Scientist: The site on this AsnC family transcriptional regulator from Bacillales spans a helix, a loop and a strand, mixing small hydrophobic patches with polar side chains and exposed backbone. How does a minibinder cover such a surface while giving up so much contact with water?

The target sequence is MNKLHLNKVACRIVNKSNRLDQIDYQILSILKENSRIPISAIAKKIHMSQPAVKERLIKMEESKVIDEYTLNLGETIQGMITFILLKTSMCMEVEKFCKDHKNVVDLHRISGDDNYLLKVSTKDTDELTNFQQQLVKYGPSKSLIRTKRIFEDNYSLMD

The starting binder, 66 residues long, is SEEEYRSLYKKLQKKQQEYNLKEQRAYEAYMKSGGSDEVKKEVKKIFRKNNEEIVEEVIKLEEASQ

This is the structural model for those sequences.
Amino acid sequence: MNKLHLNKVACRIVNKSNRLDQIDYQILSILKENSRIPISAIAKKIHMSQPAVKERLIKMEESKVIDEYTLNLGETIQGMITFILLKTSMCMEVEKFCKDHKNVVDLHRISGDDNYLLKVSTKDTDELTNFQQQLVKYGPSKSLIRTKRIFEDNYSLMD
Amino acid sequence: SEEEYRSLYKKLQKKQQEYNLKEQRAYEAYMKSGGSDEVKKEVKKIFRKNNEEIVEEVIKLEEASQ
Repeated sequence: MNKLHLNKVACRIVNKSNRLDQIDYQILSILKENSRIPISAIAKKIHMSQPAVKERLIKMEESKVIDEYTLNLGETIQGMITFILLKTSMCMEVEKFCKDHKNVVDLHRISGDDNYLLKVSTKDTDELTNFQQQLVKYGPSKSLIRTKRIFEDNYSLMD
Repeated sequence: SEEEYRSLYKKLQKKQQEYNLKEQRAYEAYMKSGGSDEVKKEVKKIFRKNNEEIVEEVIKLEEASQ
């Protein structure tokens, strides 16, 4: 049982997901649905002791499988969201500009002619205009205002 | 209605294409001028007008989806 379980999961997951097994994925799926669930309820759902569940959670936190616990803000709190594709040769400068900028929610370097994708949060069009003016010196951009949020962060947890 | 929604969406897509072209031209004008104060004012006007027009169409689209 334990050797067979480890061999099957370890071969495919150890290289990519830091030695996760089926029980770890069950815990992650439960947390994805409700991250405020108490350990006692997790243990009950998967028929394990609370110390065993806690040990697995600590290992996942230490290994950054669980990177952090946070919250998703509602759409009305997020403000006006704009996705910006940027083509720039000033990579280090753009990354520094964006890192602590209050309006930049996400920054990604991507493949293609446009090498950055920004997610920008502003309270109105005036704030967006001011941000775009600050950004223009780095390169041409394509700004796409989000019309509706359908869903975000809907990762599939296998097994 | 579904026809109204589709018509508004096509209008939004057309305005977005114009928006993208104007953003490219704003960058080119900024670089040619070295960021002169006069060009900065014109670039800001372009971004402001584009943003206001797109948001207006987004609002219409949202109302039609109700």

Colleague: It lays two helices across the site. The structures and outcomes here are all computed, and none is measured. Residues numbered above 66 are the target's, and the rest are the binder's. Each step is compared with the parent, the best design so far.

Scientist: Start with Glu23Thr, in the first helix. The glutamate rests against target Ser141, Lys142 and Ser143, hydrogen bonding to the side chain and backbone of Ser143.

Colleague: It is predicted to be tolerated, and the parent stays. Threonine makes a hydrogen bond to the Ser141 backbone instead, so the glutamate's contacts appear replaceable.

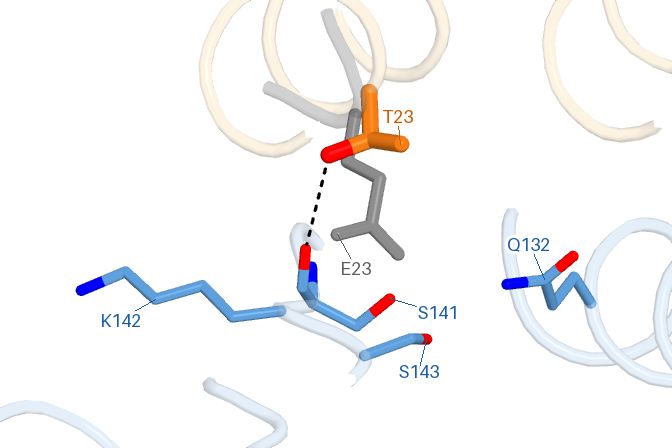
Glu23Thr near target Ser141, Lys142 and Ser143, with the old side chain gray, the new one orange and target residues blue. Throughout, dashed lines are the polar contacts of just the one model drawn; a bond that most other predictions lack is treated as absent in the text.

Scientist: What about Phe47Val with Asn51Ala, in the second helix? Phe47 lies against Thr129, Gln132, Gln133 and Val136. Asn51 touches Thr125 and Leu128 and hydrogen bonds to Thr129 and Gln132.

Colleague: A large predicted loss. The binder can no longer be placed reliably on the target. Shrinking both probably hollows out the middle of the interface, though their effects cannot be separated.

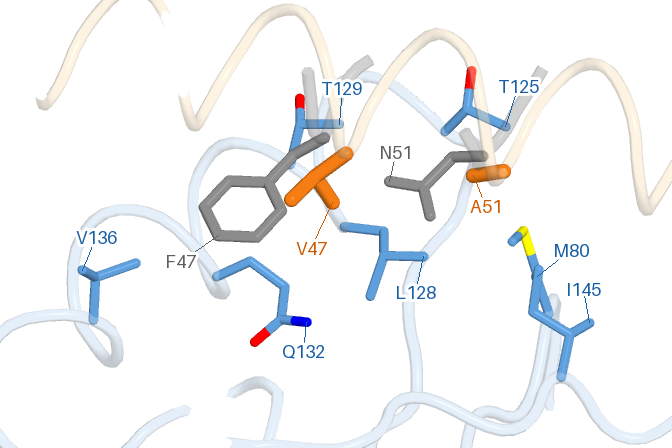
Phe47Val and Asn51Ala with target Thr125, Leu128, Thr129, Gln132 and Val136.

Scientist: And Tyr30Lys with Glu62Met? The tyrosine covers Val136 and Lys137, while the glutamate only grazes Thr147.

Colleague: The pair is predicted to weaken binding sharply. Lys30 keeps only Val136, Met62 remains marginal, and Glu23 loses its hydrogen bonds to Ser143. Replacing a ring with a positive charge near Lys137 could be costly, but either mutation may contribute.

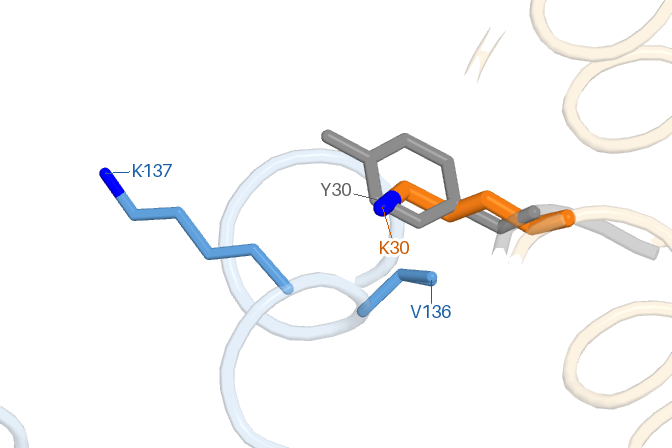
Tyr30Lys with target Val136 and Lys137.

Scientist: What does Glu23Asn do to that glutamate on Ser141, Lys142 and Ser143?

Colleague: It is predicted to boost binding, and becomes the parent. Asparagine merely brushes Gln132, Ser141 and Ser143. Elsewhere, Val58 gains Ile145 and Leu61 gains Thr147, while Asn20 leaves Lys142 and the salt bridge from Arg48 to Asp126 goes. The binder may sit differently, but the local contacts do not explain the gain.

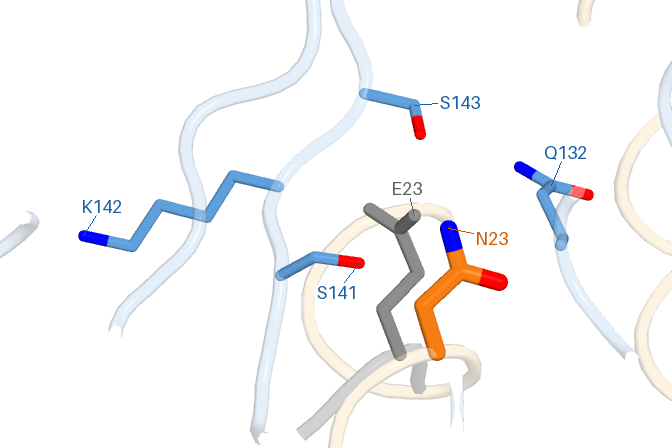
Glu23Asn with target Gln132, Ser141, Lys142 and Ser143.

Scientist: Next is Tyr9Trp, where the first helix has no lasting contact with the target.

Colleague: No change is predicted, so tyrosine stays. The larger ring finds no partner either.

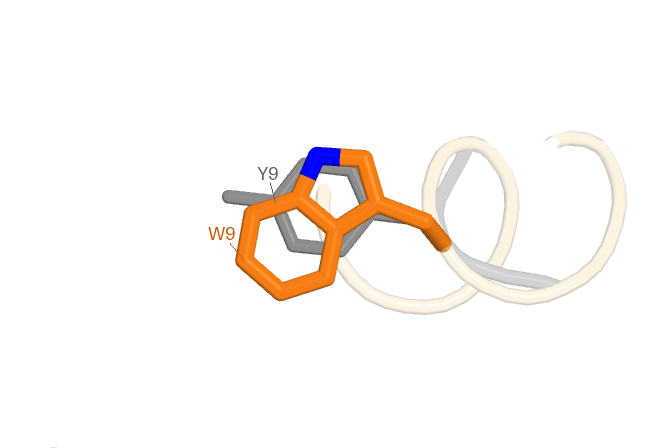
Tyr9Trp, with no target residue close enough to draw.

Scientist: Arg48Lys? In this parent, the arginine only skims Asp126 and Thr129.

Colleague: That is predicted to be neutral and is not kept. Lysine forms a salt bridge with Asp126, but the binder's Glu52 also comes near that negative charge. The effects may cancel, or an exposed ion pair may be worth little.

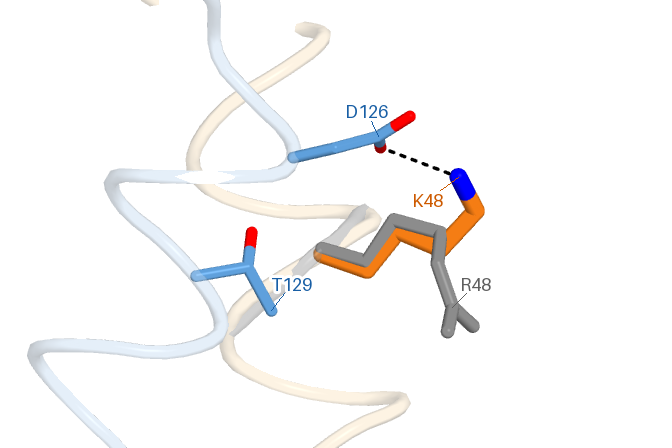
Arg48Lys with target Asp126 and Thr129.

Scientist: Take Lys40Leu, in the second helix. The lysine's backbone hydrogen bonds to Gln133.

Colleague: A predicted gain, and it is carried forward. Leucine keeps the backbone bond and adds side-chain contact with Gln133, although Phe47 loses Thr129. Glutamine has a short hydrocarbon stretch, which leucine plausibly covers well.

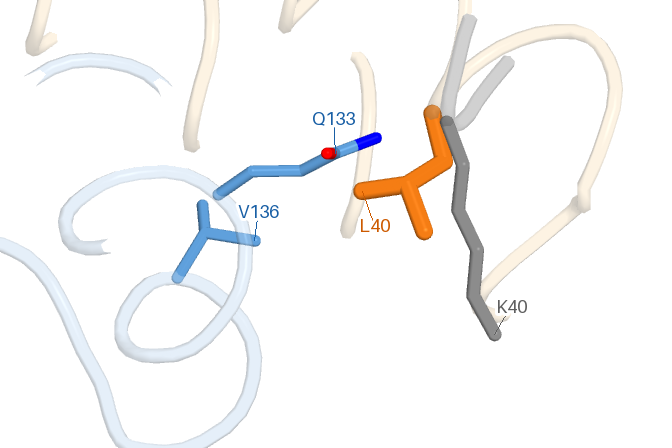
Lys40Leu with target Gln133 and Val136.

Scientist: How does Tyr9Trp fare on this parent, with the tyrosine still off the target?

Colleague: Again it is predicted to be tolerated, and is left out. Tryptophan still makes no steady contact.

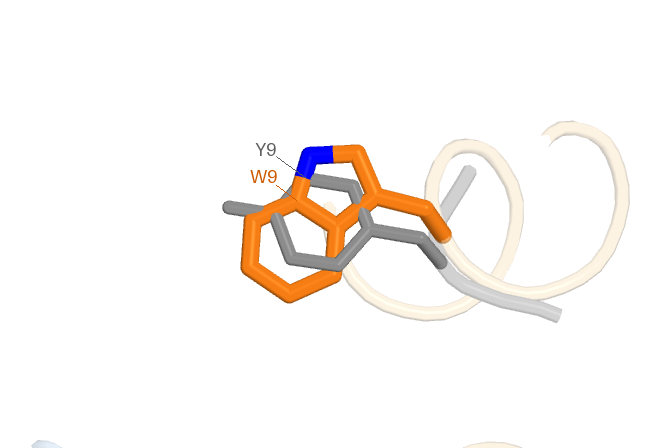
Tyr9Trp, with no target residue within drawing range.

Scientist: Consider Tyr19Phe with Asn51Ile. Tyr19 touches Ser143 and hydrogen bonds to Gln132. Asn51 bonds to Thr129 and Gln132, beside Thr125 and Leu128.

Colleague: Together they are predicted to diminish binding. Phe19 keeps Ser143 and Ile51 contacts Thr125, Leu128 and Thr129, but neither side chain can hydrogen bond. Asn23 gains a bond to the Ser141 backbone and Gln24 reaches Pro140, while Val58 loses Ile145 and Glu62 loses Thr147. Leaving Gln132 without these polar partners may be the cost, though neither mutation is isolated.

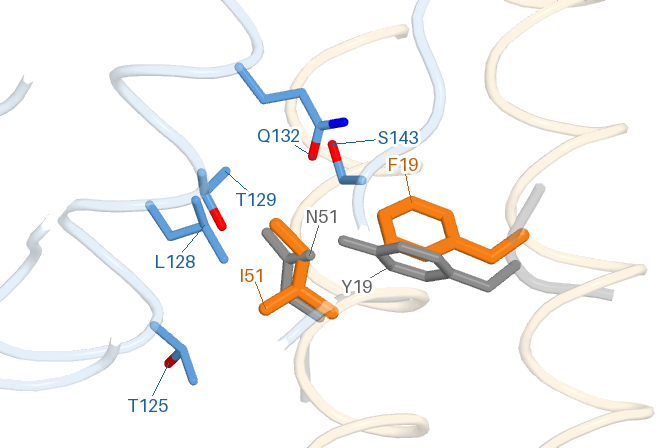
Tyr19Phe and Asn51Ile with target Thr125, Leu128, Thr129, Gln132 and Ser143.

Scientist: Val55Ala shortens a second-helix residue resting on Thr125. What follows?

Colleague: It is predicted to be damaging. Alanine hardly reaches Thr125, Tyr19 loses Gln132 and Ser143, and Phe47 loses Val136. The valine's bulk seems to help seat the whole binder.

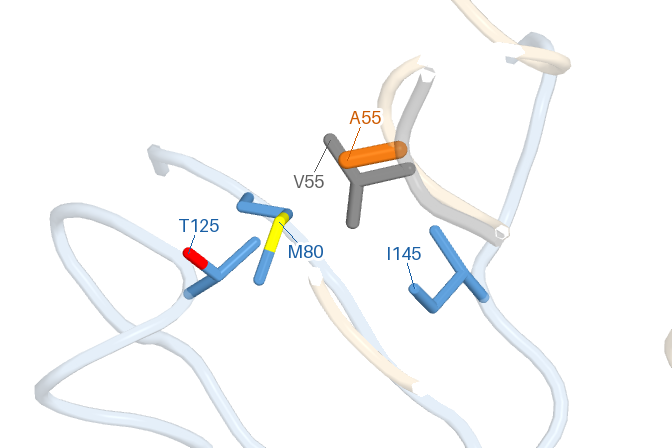
Val55Ala with target Met80, Thr125 and Ile145.

Scientist: Now Leu12Met with Glu62Gln. Leu12 just brushes Thr147, and Glu62 lies against it.

Colleague: They are predicted to stabilize the complex, and both enter the parent. Met12 has no steady contact, while Gln62 stays on Thr147 and adds a hydrogen bond to its backbone. An amide can donate hydrogen bonds, unlike a charged carboxylate. That is a plausible reason, but the credit belongs to the pair.

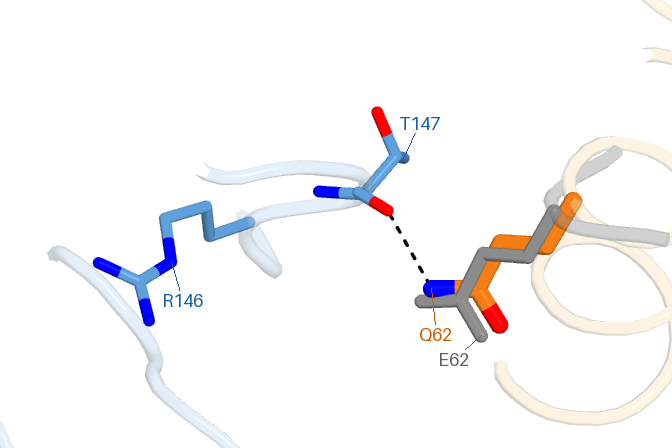
Glu62Gln with target Arg146 and Thr147.

Scientist: And Gln16Lys? This first-helix glutamine hydrogen bonds to the Ser143 backbone and leans on Leu144.

Colleague: The predicted loss is large. Lysine holds no steady contact, Leu40 loses its bond to Gln133, Val58 leaves Ile145, and Gln62 no longer rests on Thr147. A neutral amide suits the edge of a strand, and probably anchors the binder there.

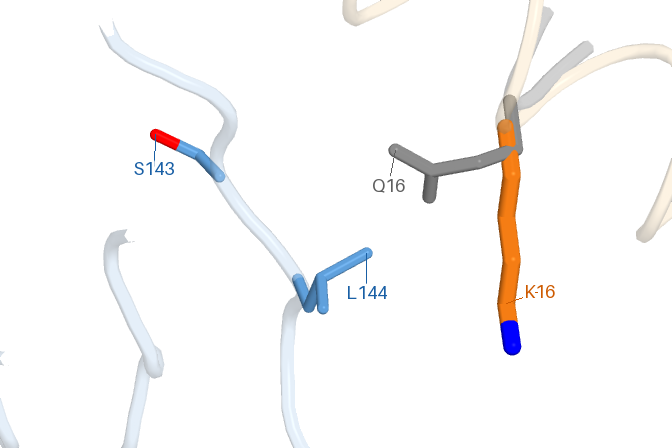
Gln16Lys with target Ser143 and Leu144.

Scientist: What of Leu40His with Asn51His? Leu40 holds Gln133 through backbone and side chain, and Asn51 still bonds to Thr129 and Gln132 while touching Thr125 and Leu128.

Colleague: The combination is predicted to weaken binding. Yet His40 adds a bond to the Gln133 backbone, His51 keeps the hydrogen bonds but loses Thr125, and Asn20 regains Lys142. The contacts do not readily explain this. Either ring may fit less well, so hydrogen bonds alone are an incomplete guide.

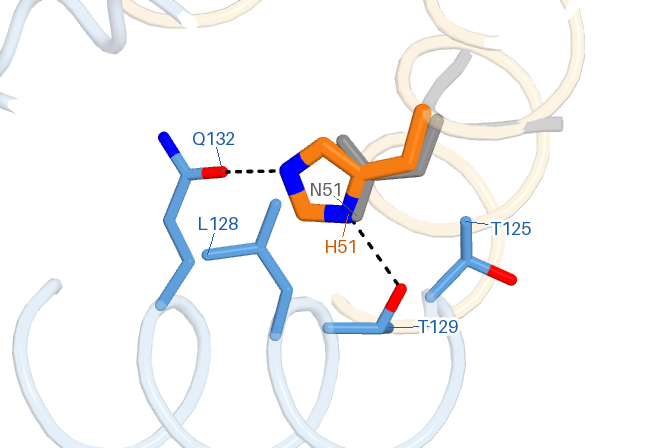
Asn51His with target Thr125, Leu128, Thr129 and Gln132.

Scientist: Then comes Asn20Tyr with Glu52Ala. Asn20 grazes Lys142 and Ser143, and Glu52 grazes Thr125.

Colleague: These are predicted to destabilize the complex severely. Tyr20 settles on Lys142 and Leu144, Ala52 has no steady contact, and Lys44 gains Thr129. However, Tyr19 loses Gln132 and Ser143, and Val58 loses Ile145. The new ring may displace better contacts, though the alanine could also matter.

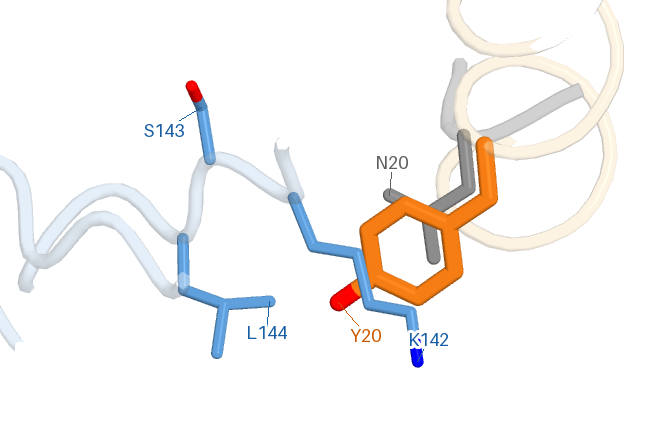
Asn20Tyr with target Lys142, Ser143 and Leu144.

Scientist: Phe47Tyr adds a hydroxyl to the ring on Gln132, Gln133 and Val136. Does that matter?

Colleague: It is predicted to be tolerated, with the parent unchanged. Tyrosine loses Val136 but keeps both glutamines, suggesting that either ring provides enough cover.

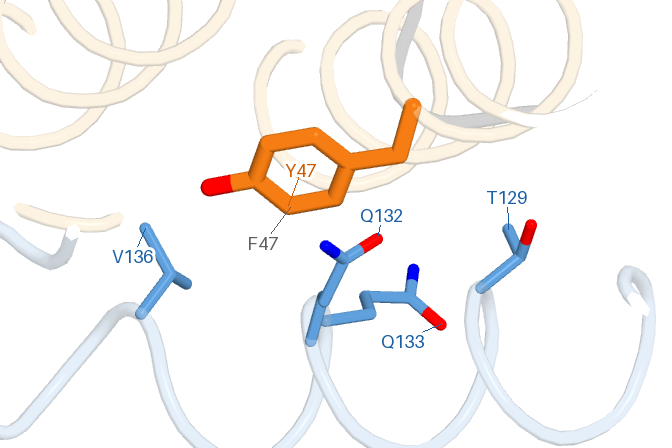
Phe47Tyr with target Gln132, Gln133 and Val136.

Scientist: How about Lys44Gln? The lysine hydrogen bonds to Asn130 and lies along Gln133.

Colleague: Predicted binding is about the same, so lysine remains. Glutamine touches Gln133 and moves the hydrogen bond there. A long polar side chain seems sufficient, charged or not.

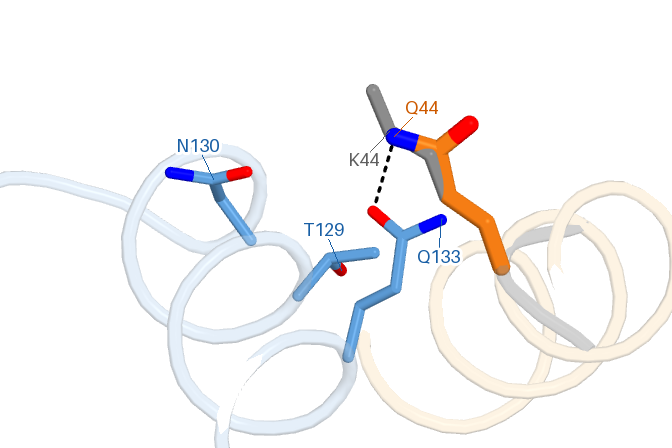
Lys44Gln with target Asn130 and Gln133.

Scientist: Leu61Ser changes a second-helix residue that scarcely meets Thr147. What happens?

Colleague: A predicted loss. Serine has no steady target contact, but so small a difference explains little. Leucine favors helices more than serine does and may support the binder's own fold.

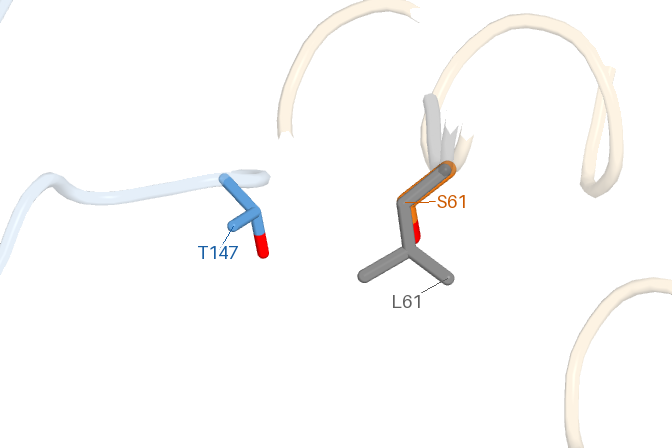
Leu61Ser with target Thr147.

Scientist: And Asn51Leu by itself, replacing the amide that bonds to Thr129 and Gln132 next to Thr125 and Leu128?

Colleague: It is predicted to be very damaging. Leucine contacts Thr125, Leu128 and Ile145, but the hydrogen bonds vanish. Asn20 gains Lys142, Phe47 slips off Gln133, and Gln62 no longer rests on Thr147. Taken with the histidine pair, this suggests the position needs both polarity and a compact shape.

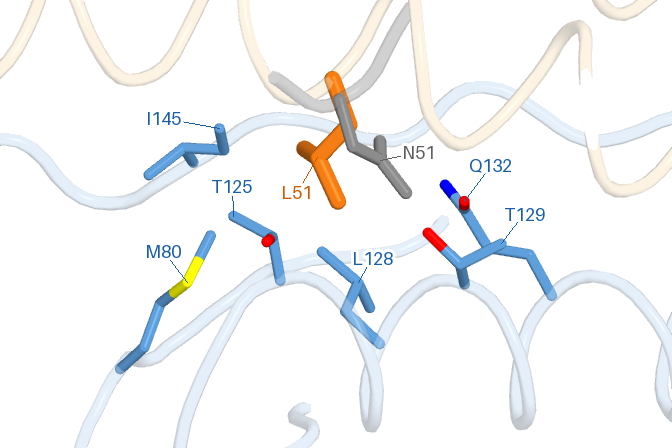
Asn51Leu with target Thr125, Leu128, Thr129, Gln132 and Ile145.

Scientist: What about Val58Asn? The valine, in the second helix, sits against Ile145 and Thr147.

Colleague: That is predicted to diminish binding. Asparagine keeps Thr147 but loses Ile145, whose hydrocarbon side chain is presumably a poor partner for an amide.

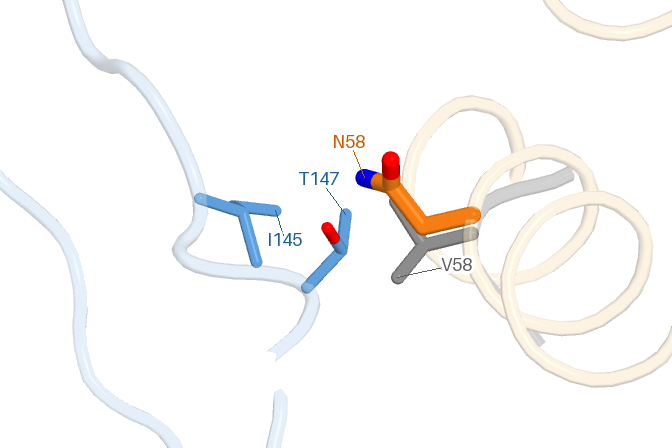
Val58Asn with target Ile145 and Thr147.

Scientist: Which design comes out best overall?

Colleague: The one carrying Leu12Met, Glu23Asn, Lys40Leu and Glu62Gln. It is predicted to bind far better than the start, with a confidently modelled interface.

Its sequence is SEEEYRSLYKKMQKKQQEYNLKNQRAYEAYMKSGGSDEVLKEVKKIFRKNNEEIVEEVIKLQEASQ

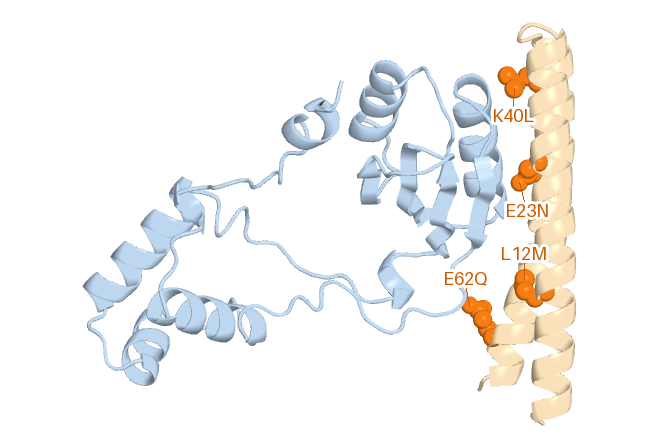
The final complex, with the target pale blue, the binder pale orange and the side chains that differ from the start as orange spheres.

Scientist: So what does this target want from a binder?

Colleague: The predictions favor neutral amides at the key polar spots: Gln16 on the Ser143 backbone, and Asn51 at Thr129 and Gln132. Gln62 on the Thr147 backbone fits that pattern, though its gain comes paired with Met12. Hydrophobic side chains are favored at Leu40 on Gln133, Val55 on Thr125, Val58 on Ile145, and Leu61 at the edge.

Position 47 accepts phenylalanine or tyrosine. Tyr19 on Gln132 and Tyr30 on Val136 and Lys137 look worth keeping, although they change only in pairs, and Tyr27 covers Val136, Gly139 and Pro140 without being tested. Asparagine is favored at 23, while 9, 44 and 48 tolerate the swaps tried.

The predictions argue against lysine at 16, leucine at 51, alanine at 55 and small polar residues at 58 or 61. With less certainty, they also disfavor a bulky ring at 20, where new contacts come with the loss of established ones.